Fitting a helical minibinder to a WXG100 protein

A surface of leucines, isoleucines and aromatic rings offers a binder plenty to bury, but few directional bonds to hold it in place. That is the problem posed by this largely helical site on a WXG100 family type VII secretion target from Actinomycetes. Every structure and effect described here is a computed prediction, untested by experiment.

Target sequence: MADGQFDIKPWELQGEGREFESISNDFARASMALSSGLEALGEPWGDDQIGEYFGTVYTGARDGIIESMDHLSEQIGKIGDGLQQMADAVSRTDEQLSAGLDQVY

Starting binder, with 82 residues and three helices: SEDERTLRRTEEIAAKNAKLRKQLNKAFADGDESAQLKVVAEMVKALVGLVTGQADSEGKKDTVRTLANNPVAAAERAVAAL

This is the structural model for those sequences.
Amino acid sequence: MADGQFDIKPWELQGEGREFESISNDFARASMALSSGLEALGEPWGDDQIGEYFGTVYTGARDGIIESMDHLSEQIGKIGDGLQQMADAVSRTDEQLSAGLDQVY
Amino acid sequence: SEDERTLRRTEEIAAKNAKLRKQLNKAFADGDESAQLKVVAEMVKALVGLVTGQADSEGKKDTVRTLANNPVAAAERAVAAL
């Protein structure tokens, strides 16, 4: 019973959790691929004074992006972990309620 | 001159990056992951503009455009999931 629009189903939480973990992994792979690929590209703007200034601006932007992606990957992973923990908690509550003989717990 | 145009272009992109960084910091402070993801996608696109404006070959330009596809797509997927 009680499976209507008002119930929280553990497998729905687990499914969402896996989706966010998949997205976190995609972000981490994208960050690594971007970092490695940009390193392999080298300095396409040259070594003169203008190129050196450009390189400073570029390096700041690049590092900021990589740091932000790594941070967001971690945050998204934590959302996935939280959904898994919520699914576990719902399952434990259902077990206590369905035990029948342990009404105090 | 070419040097003056390059310097002006670099300063414009630096200003855009600073603006995007401020937007990112606000989204972090607000706890708004969707906004954070959208701003990071825009920062990646701005980086592509920076590199393609200065790269010395079409091969290098194509490389950086390709490198940007996955981060932008990952950010868009994450926004849709939120």
């Amino acid at each position: 019973m009680a499976d209507g629009q008002f119930d929280i189903k553990p497998w729905e939480l687990q499914g969402e959790g896996r989706e966010f973990e998949s997205i976190s992994n995609d972000f981490a792979r994208a960050s690594m691929a971007l970092s490695s690929g940009l390193e392999a590209l080298g300095e396409p703007w040259g070594d003169d004074q203008i190129g050196e200034y450009f390189g400073t601006v570029y390096t700041g932007a690049r590092d900021g992006i990589i740091e932000s992606m790594d941070h967001l990957s971690e945050q998204i992973g934590k959302i996935g972990d939280g959904l898994q923990q919520m699914a576990d908690a719902v399952s434990r509550t259902d077990e206590q309620l369905s035990a029948g003989l342990d009404q105090v717990y | 001159s070419e040097d003056e145009r390059t310097l002006r272009r670099t300063e414009e992109i630096a200003a855009k990056n600073a603006k995007l960084r401020k937007q990112l910091n606000k989204a972090f402070a607000d706890g708004d992951e969707s906004a954070q993801l959208k701003v990071v996608a825009e920062m990646v696109k701005a980086l592509v503009g920076l590199v393609t404006g200065q790269a010395d070959s079409e091969g290098k330009k194509d490389t950086v455009r390709t490198l940007a596809n996955n981060p932008v797509a990952a950010a868009e997927r994450a926004v849709a999931a939120l």

Each design makes one or more swaps in the reference, meaning the best binder so far.

The first design combines p.Gln36Met and p.Asp56Phe. Binder Gln36, in helix 2, rests on target Leu72, while Asp56 sits in a binder loop with no steady partner. The pair is predicted to reduce binding sharply. No reliable bound structure emerges, so neither swap can be singled out.

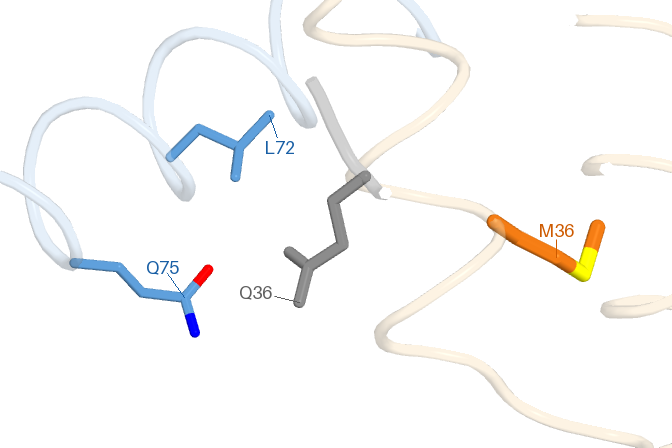
p.Gln36Met overlaid on the reference pose near target Leu72 and Gln75, with the old side chain gray, the new one orange and target residues blue. Throughout, dashed lines are the polar contacts of just the one model drawn; the text goes by what most predictions agree on, which may be fewer bonds.

Next come p.Leu50Phe and p.Arg77Leu. Binder Leu50 lies against target Phe54 and Tyr58; Arg77, in helix 3, forms salt bridges with target Glu19 and Asp26, hydrogen-bonds to Ser22 and touches Ile23. Given both, the binder is expected to bind much worse. Its placement becomes uncertain. Leucine cannot replace arginine's polar bonds, though the ring at 50 may also be responsible.

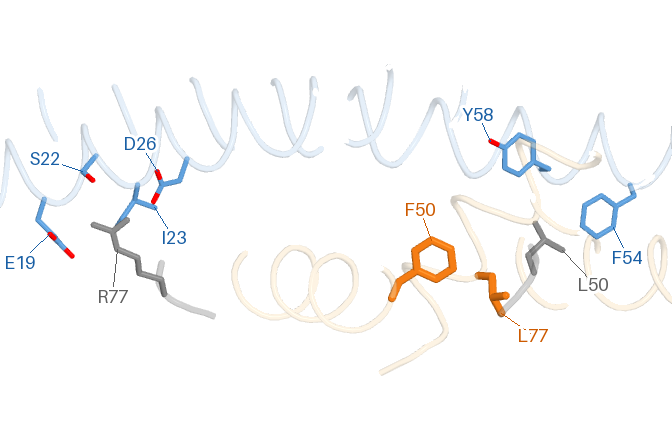
p.Arg77Leu and p.Leu50Phe overlaid on the reference pose, with target Glu19, Ser22, Asp26, Phe54 and Tyr58.

The swap p.Leu47Arg replaces a helix 2 leucine nestled against target Tyr58 and Ile65. As a result, much predicted affinity is lost. The model finds no convincing complex, probably because burying a charge in this nonpolar patch is costly.

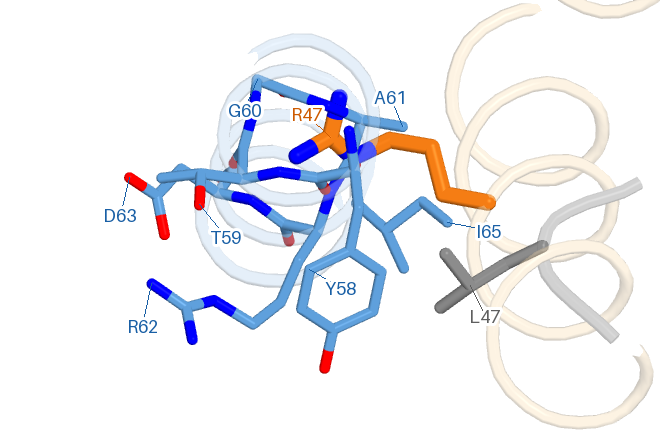
p.Leu47Arg overlaid on the reference pose, with target Tyr58, Ala61, Arg62 and Ile65.

Earlier in helix 2, p.Glu33Leu replaces a glutamate that grazes target Gln75. The predicted effect is improved binding, and this becomes the reference. Leucine only brushes target Leu72, Gln75 and Ile79, so the benefit may come from removing a charge beside a mostly oily surface.

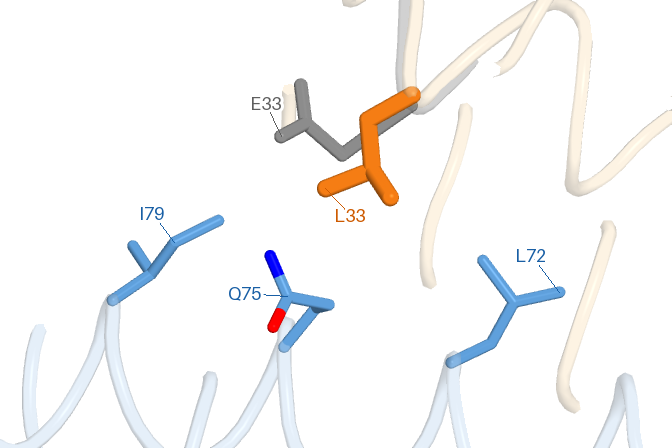
p.Glu33Leu with target Leu72, Gln75 and Ile79.

In helix 3, p.Ala74Met lengthens a side chain resting on target Phe27. With methionine, the binder is expected to bind about as before, and the reference stays. The new residue also reaches target Asp26, but a carboxylate probably offers it little.

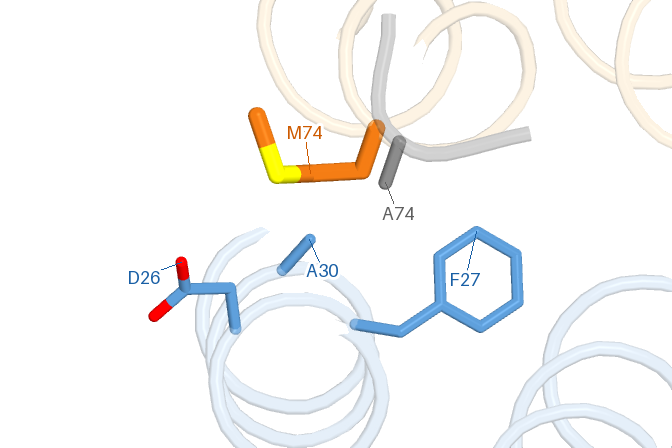
p.Ala74Met with target Asp26, Phe27 and Ala30.

At the binder's tail, p.Leu82Met changes a residue leaning on target Phe20. Predicted affinity is neither gained nor lost, so leucine stays. Methionine meets the same ring, suggesting that either nonpolar chain serves.

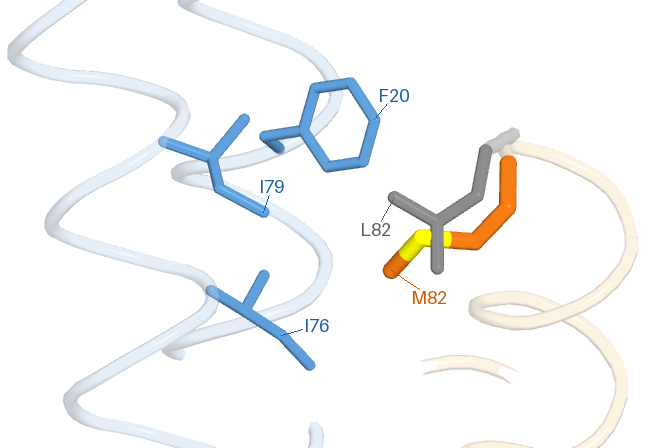
p.Leu82Met with target Phe20, Ile76 and Ile79.

The swap p.Ala78Val enlarges a helix 3 residue just within reach of target Ile23 and Ile76. This reduces predicted binding. Valine sits more fully against both isoleucines, while binder Arg21 loses a hydrogen bond to the backbone of target Gly60. The local contacts do not explain the decline.

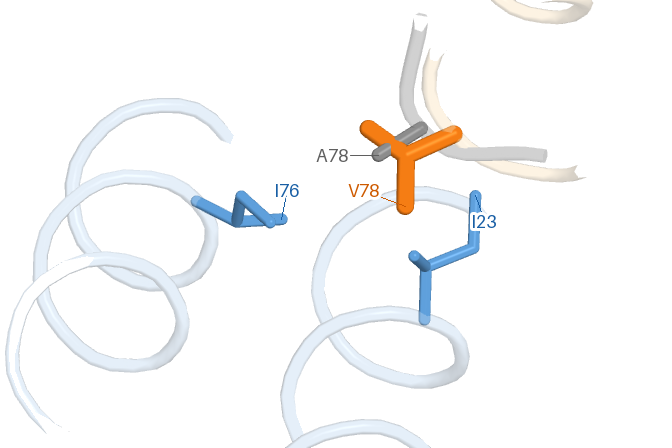
p.Ala78Val with target Ile23 and Ile76.

Another design pairs p.Ala78Pro, at that same alanine, with p.Pro71Leu, where the binder's proline touches target Ala30 and Met69. Given these, the binder is predicted to bind better, and both enter the reference. Leu71 keeps those partners and adds target Phe27, Ser31 and Leu34, while Pro78 settles on target Ile23 and Ile76. Leucine's wider nonpolar coverage is a plausible cause, although the swaps are not separated.

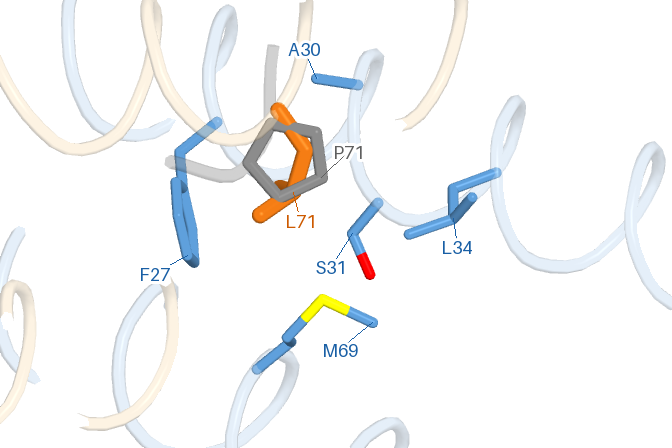
p.Pro71Leu with target Phe27, Ala30, Ser31, Leu34 and Met69.

Now p.Asn17Leu and p.Phe28Leu alter helix 1 residues touching target Ala61 and His71, respectively, and p.Pro78Ala removes the proline beside target Ile23 and Ile76. Predicted affinity is gained, and all three carry forward. Each new residue only skims its partners, and binder Val64 picks up target Leu38. The contacts give no clear explanation, but leucine and alanine suit helices better than asparagine and proline do, which may help.

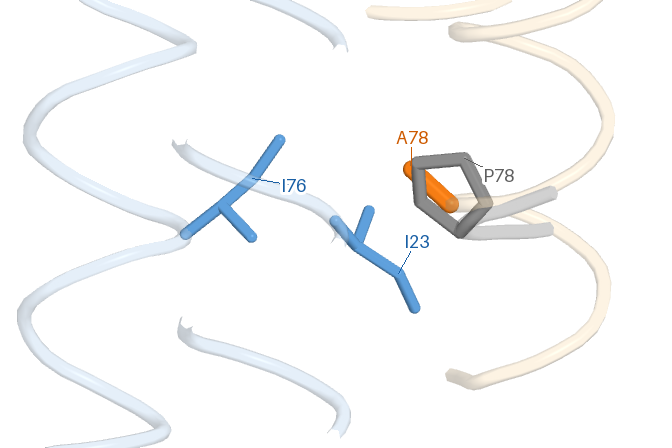
p.Pro78Ala with target Ile23 and Ile76.

With p.Leu82Ile, the tail residue on target Phe20 changes again. This does essentially nothing to predicted binding and is not kept. Isoleucine holds Phe20 and adds target Ile79, further suggesting that this end is relaxed about nonpolar shape.

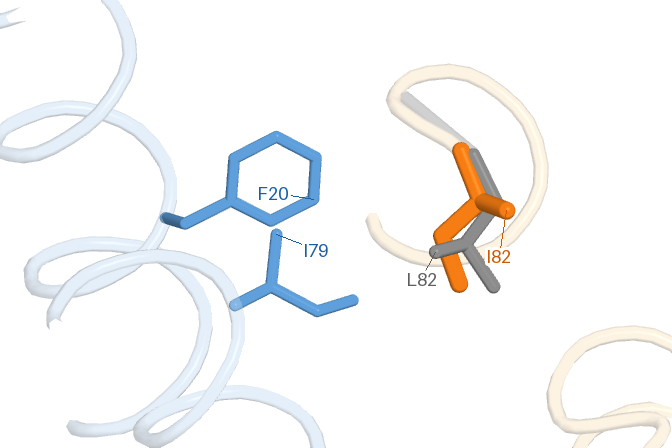
p.Leu82Ile with target Phe20 and Ile79.

The next design carries p.Gln54Ile, p.Leu67Glu and p.Ala68Gly. On the binder, Gln54 meets target Pro44 and Phe54, Leu67 lies on target Ala33 and Leu34, and Ala68 grazes that same leucine. So changed, the binder is expected to bind much as before, and the reference stands. Ile54 adds target Trp45, and the others keep their partners. These positions may be tolerant, or their effects may cancel.

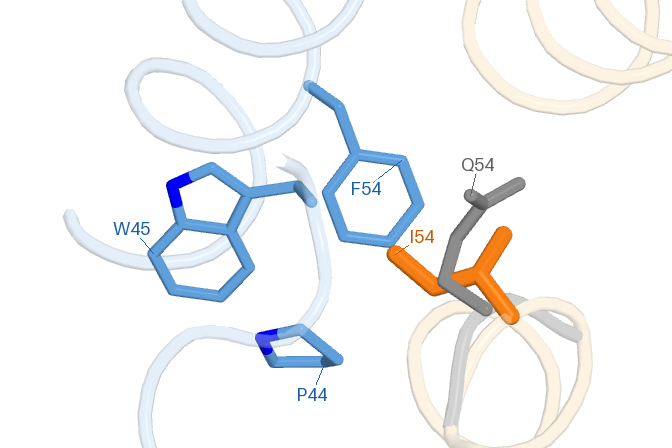
p.Gln54Ile with target Pro44, Trp45 and Phe54.

In helix 2, p.Val51Asp replaces a valine set among target Leu41, Pro44 and Tyr58. The result is a large loss of predicted affinity. Aspartate gives up those contacts and scarcely reaches target Phe54. A carboxylate probably pays too much to shed its water here.

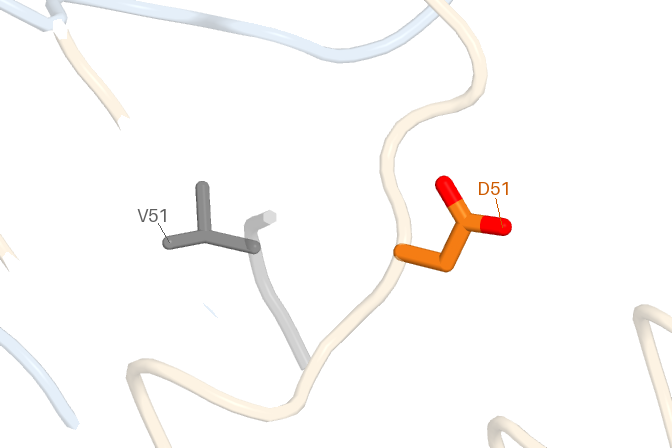
p.Val51Asp, with the reference binder overlaid on the variant's pose.

Then come p.Leu71Phe and p.Arg77Lys. Binder Leu71 covers the patch around target Phe27 and Leu34, while Arg77 bonds to target Ser22 and Asp26 and touches Ile23. Together the swaps reduce predicted binding. Phenylalanine keeps leucine's partners, but lysine loses the polar bonds and only grazes Ile23. Positive charge alone may not replace arginine's broad bonding group, though either swap could contribute.

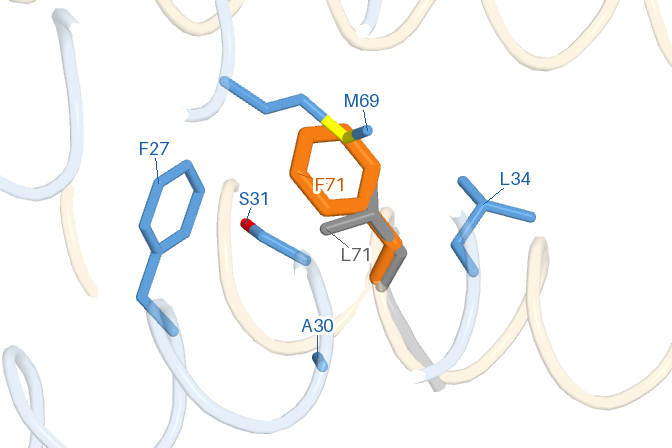
p.Leu71Phe with target Phe27, Ala30, Ser31, Leu34 and Met69.

The swaps p.Leu28Met, p.Val40Trp and p.Lys60Glu span all three binder helices. Leu28 skims target His71, Val40 rests on target Leu72, and Lys60 touches target Leu41 and hydrogen-bonds to the backbone of target Ala40. With these, the binder is predicted to bind worse. Trp40 adds target Phe27, Ile65 and Met69, but Glu60 lacks lysine's hydrogen bond, and binder Gln36, Val44 and Val64 lose contacts. The large ring may wedge its neighbors away from the target.

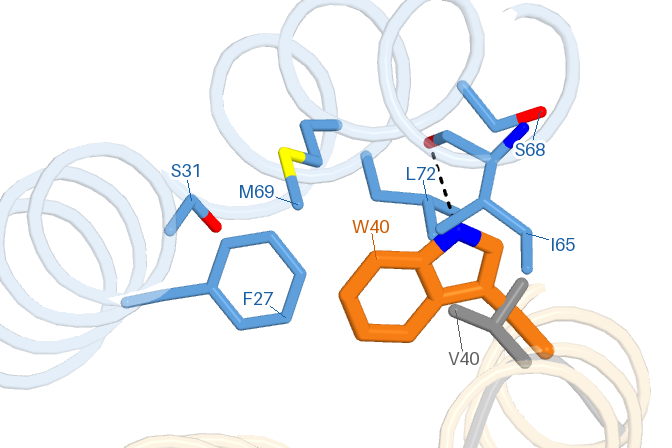
p.Val40Trp with target Phe27, Ile65, Met69 and Leu72.

Aromatic rings arrive with p.Leu17Trp, p.Leu47Tyr and p.Val64Phe. On the binder, Leu17 brushes target Ala61, Leu47 sits among target Tyr58, Ala61, Arg62 and Ile65, and Val64 meets target Gly37, Leu38 and Leu41. Predicted affinity falls steeply. No dependable pose results; crowding at the already enclosed positions 47 and 64 is a reasonable guess.

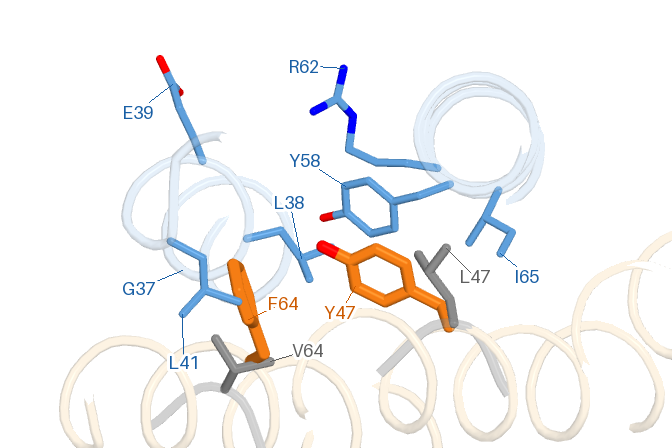
p.Leu47Tyr and p.Val64Phe overlaid on the reference pose, with target Gly37, Leu38, Leu41, Tyr58, Arg62 and Ile65.

Another pairing is p.Val51Tyr and p.Arg77Ile, replacing the valine against target Leu41, Pro44 and Tyr58 and the arginine bonded to target Ser22 and Asp26. This greatly reduces predicted binding. The binder cannot be placed with confidence. Tyrosine may be too large, and isoleucine cannot make arginine's bonds.

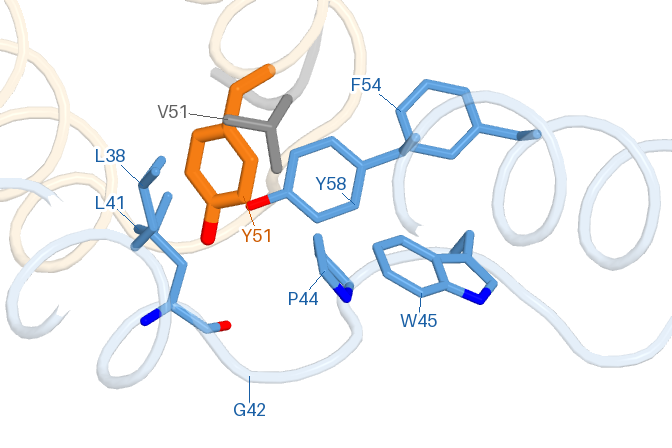
p.Val51Tyr overlaid on the reference pose, with target Leu41, Pro44, Trp45, Phe54 and Tyr58.

That valine shrinks in p.Val51Ala, alongside p.Leu7Tyr and p.Leu24Tyr in helix 1, where Leu7 lies on target Tyr53 and Leu24 grazes target Ser68. The binder is expected to bind about equally well, so the reference holds. Ala51 retains only target Tyr58, while Tyr7 adds target Ile50 and Tyr24 settles on Ser68. The tyrosines may offset the lost packing, or a small gap may cost little.

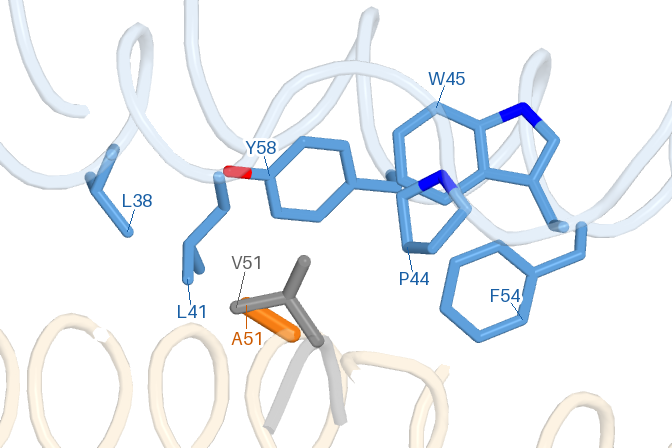
p.Val51Ala with target Leu41, Pro44 and Tyr58.

In mid-helix 2, p.Met43Phe and p.Val44Trp replace residues touching target Ile65 and Leu34, respectively. A great deal of predicted affinity is lost. Phe43 adds target Ala61, and Trp44 adds target Leu38, Ile65, Ile66 and Met69, but binder Leu47 parts from target Ala61 and Ile65. The added bulk seems to disrupt the existing fit.

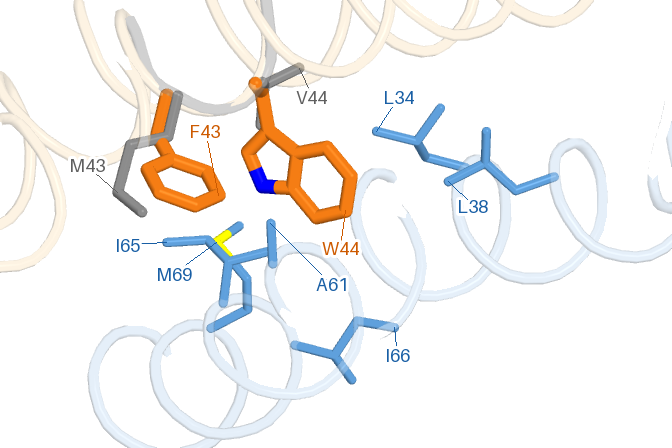
p.Val44Trp and p.Met43Phe with target Leu34, Leu38, Ala61, Ile65, Ile66 and Met69.

The pair p.Glu11Asp and p.Leu71Phe changes a helix 1 glutamate lying on target Tyr53 and the leucine over target Phe27 and Leu34. Its predicted effect is weaker binding. Asp11 gains a hydrogen bond to Tyr53 and Phe71 keeps leucine's partners, yet binder Leu47, Gln54 and Val64 lose contacts. Both designs with Phe71 fare worse, which casts suspicion on the ring without isolating it.

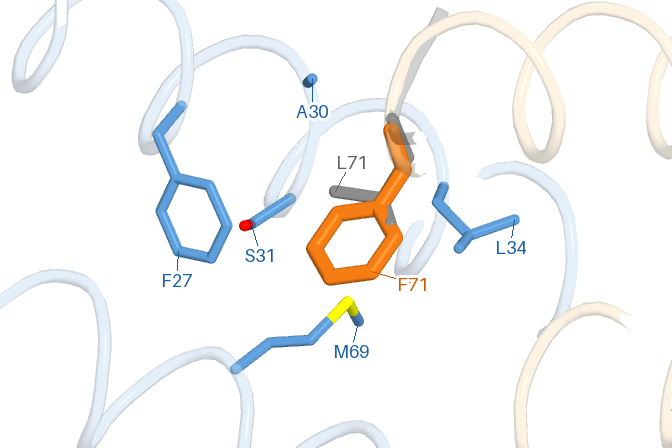
p.Leu71Phe with target Phe27, Ala30, Ser31, Leu34 and Met69.

The best design overall carries p.Asn17Leu, p.Phe28Leu, p.Glu33Leu and p.Pro71Leu, with position 78 back at alanine. It is predicted to bind far better than the start, and its interface is modelled with confidence.

Its sequence: SEDERTLRRTEEIAAKLAKLRKQLNKALADGDLSAQLKVVAEMVKALVGLVTGQADSEGKKDTVRTLANNLVAAAERAVAAL

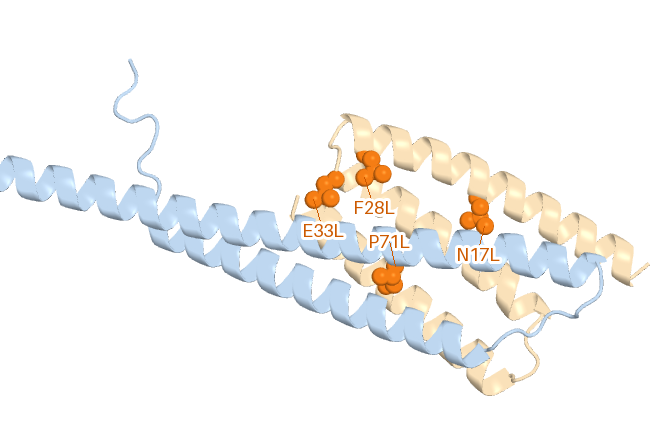
The whole final complex, with the target pale blue, the binder pale orange and side chains that differ from the start as orange spheres.

The predictions favor a binder face of modestly sized nonpolar side chains. In helix 2, Leu47 covers target Tyr58 and Ile65, and Val51 fits among target Leu41, Pro44 and Tyr58, supported by binder Val40, Met43, Val44 and Leu50. In helix 3, Val64 meets target Leu38, and Leu71 spans target Phe27 and Leu34. Arginine is favored at binder position 77, where it bonds to target Ser22 and Asp26.

Toward the edges, helix 1 covers target Tyr53 and Val57, leucine is preferred to glutamate at binder position 33, alanine to valine at 78, and leucine, methionine and isoleucine all serve at 82. The predictions argue most directly against the charges tried at 47 and 51. Combined swaps also count against large aromatics in the middle of the binding face, where new contacts can come at the expense of a neighbor's fit.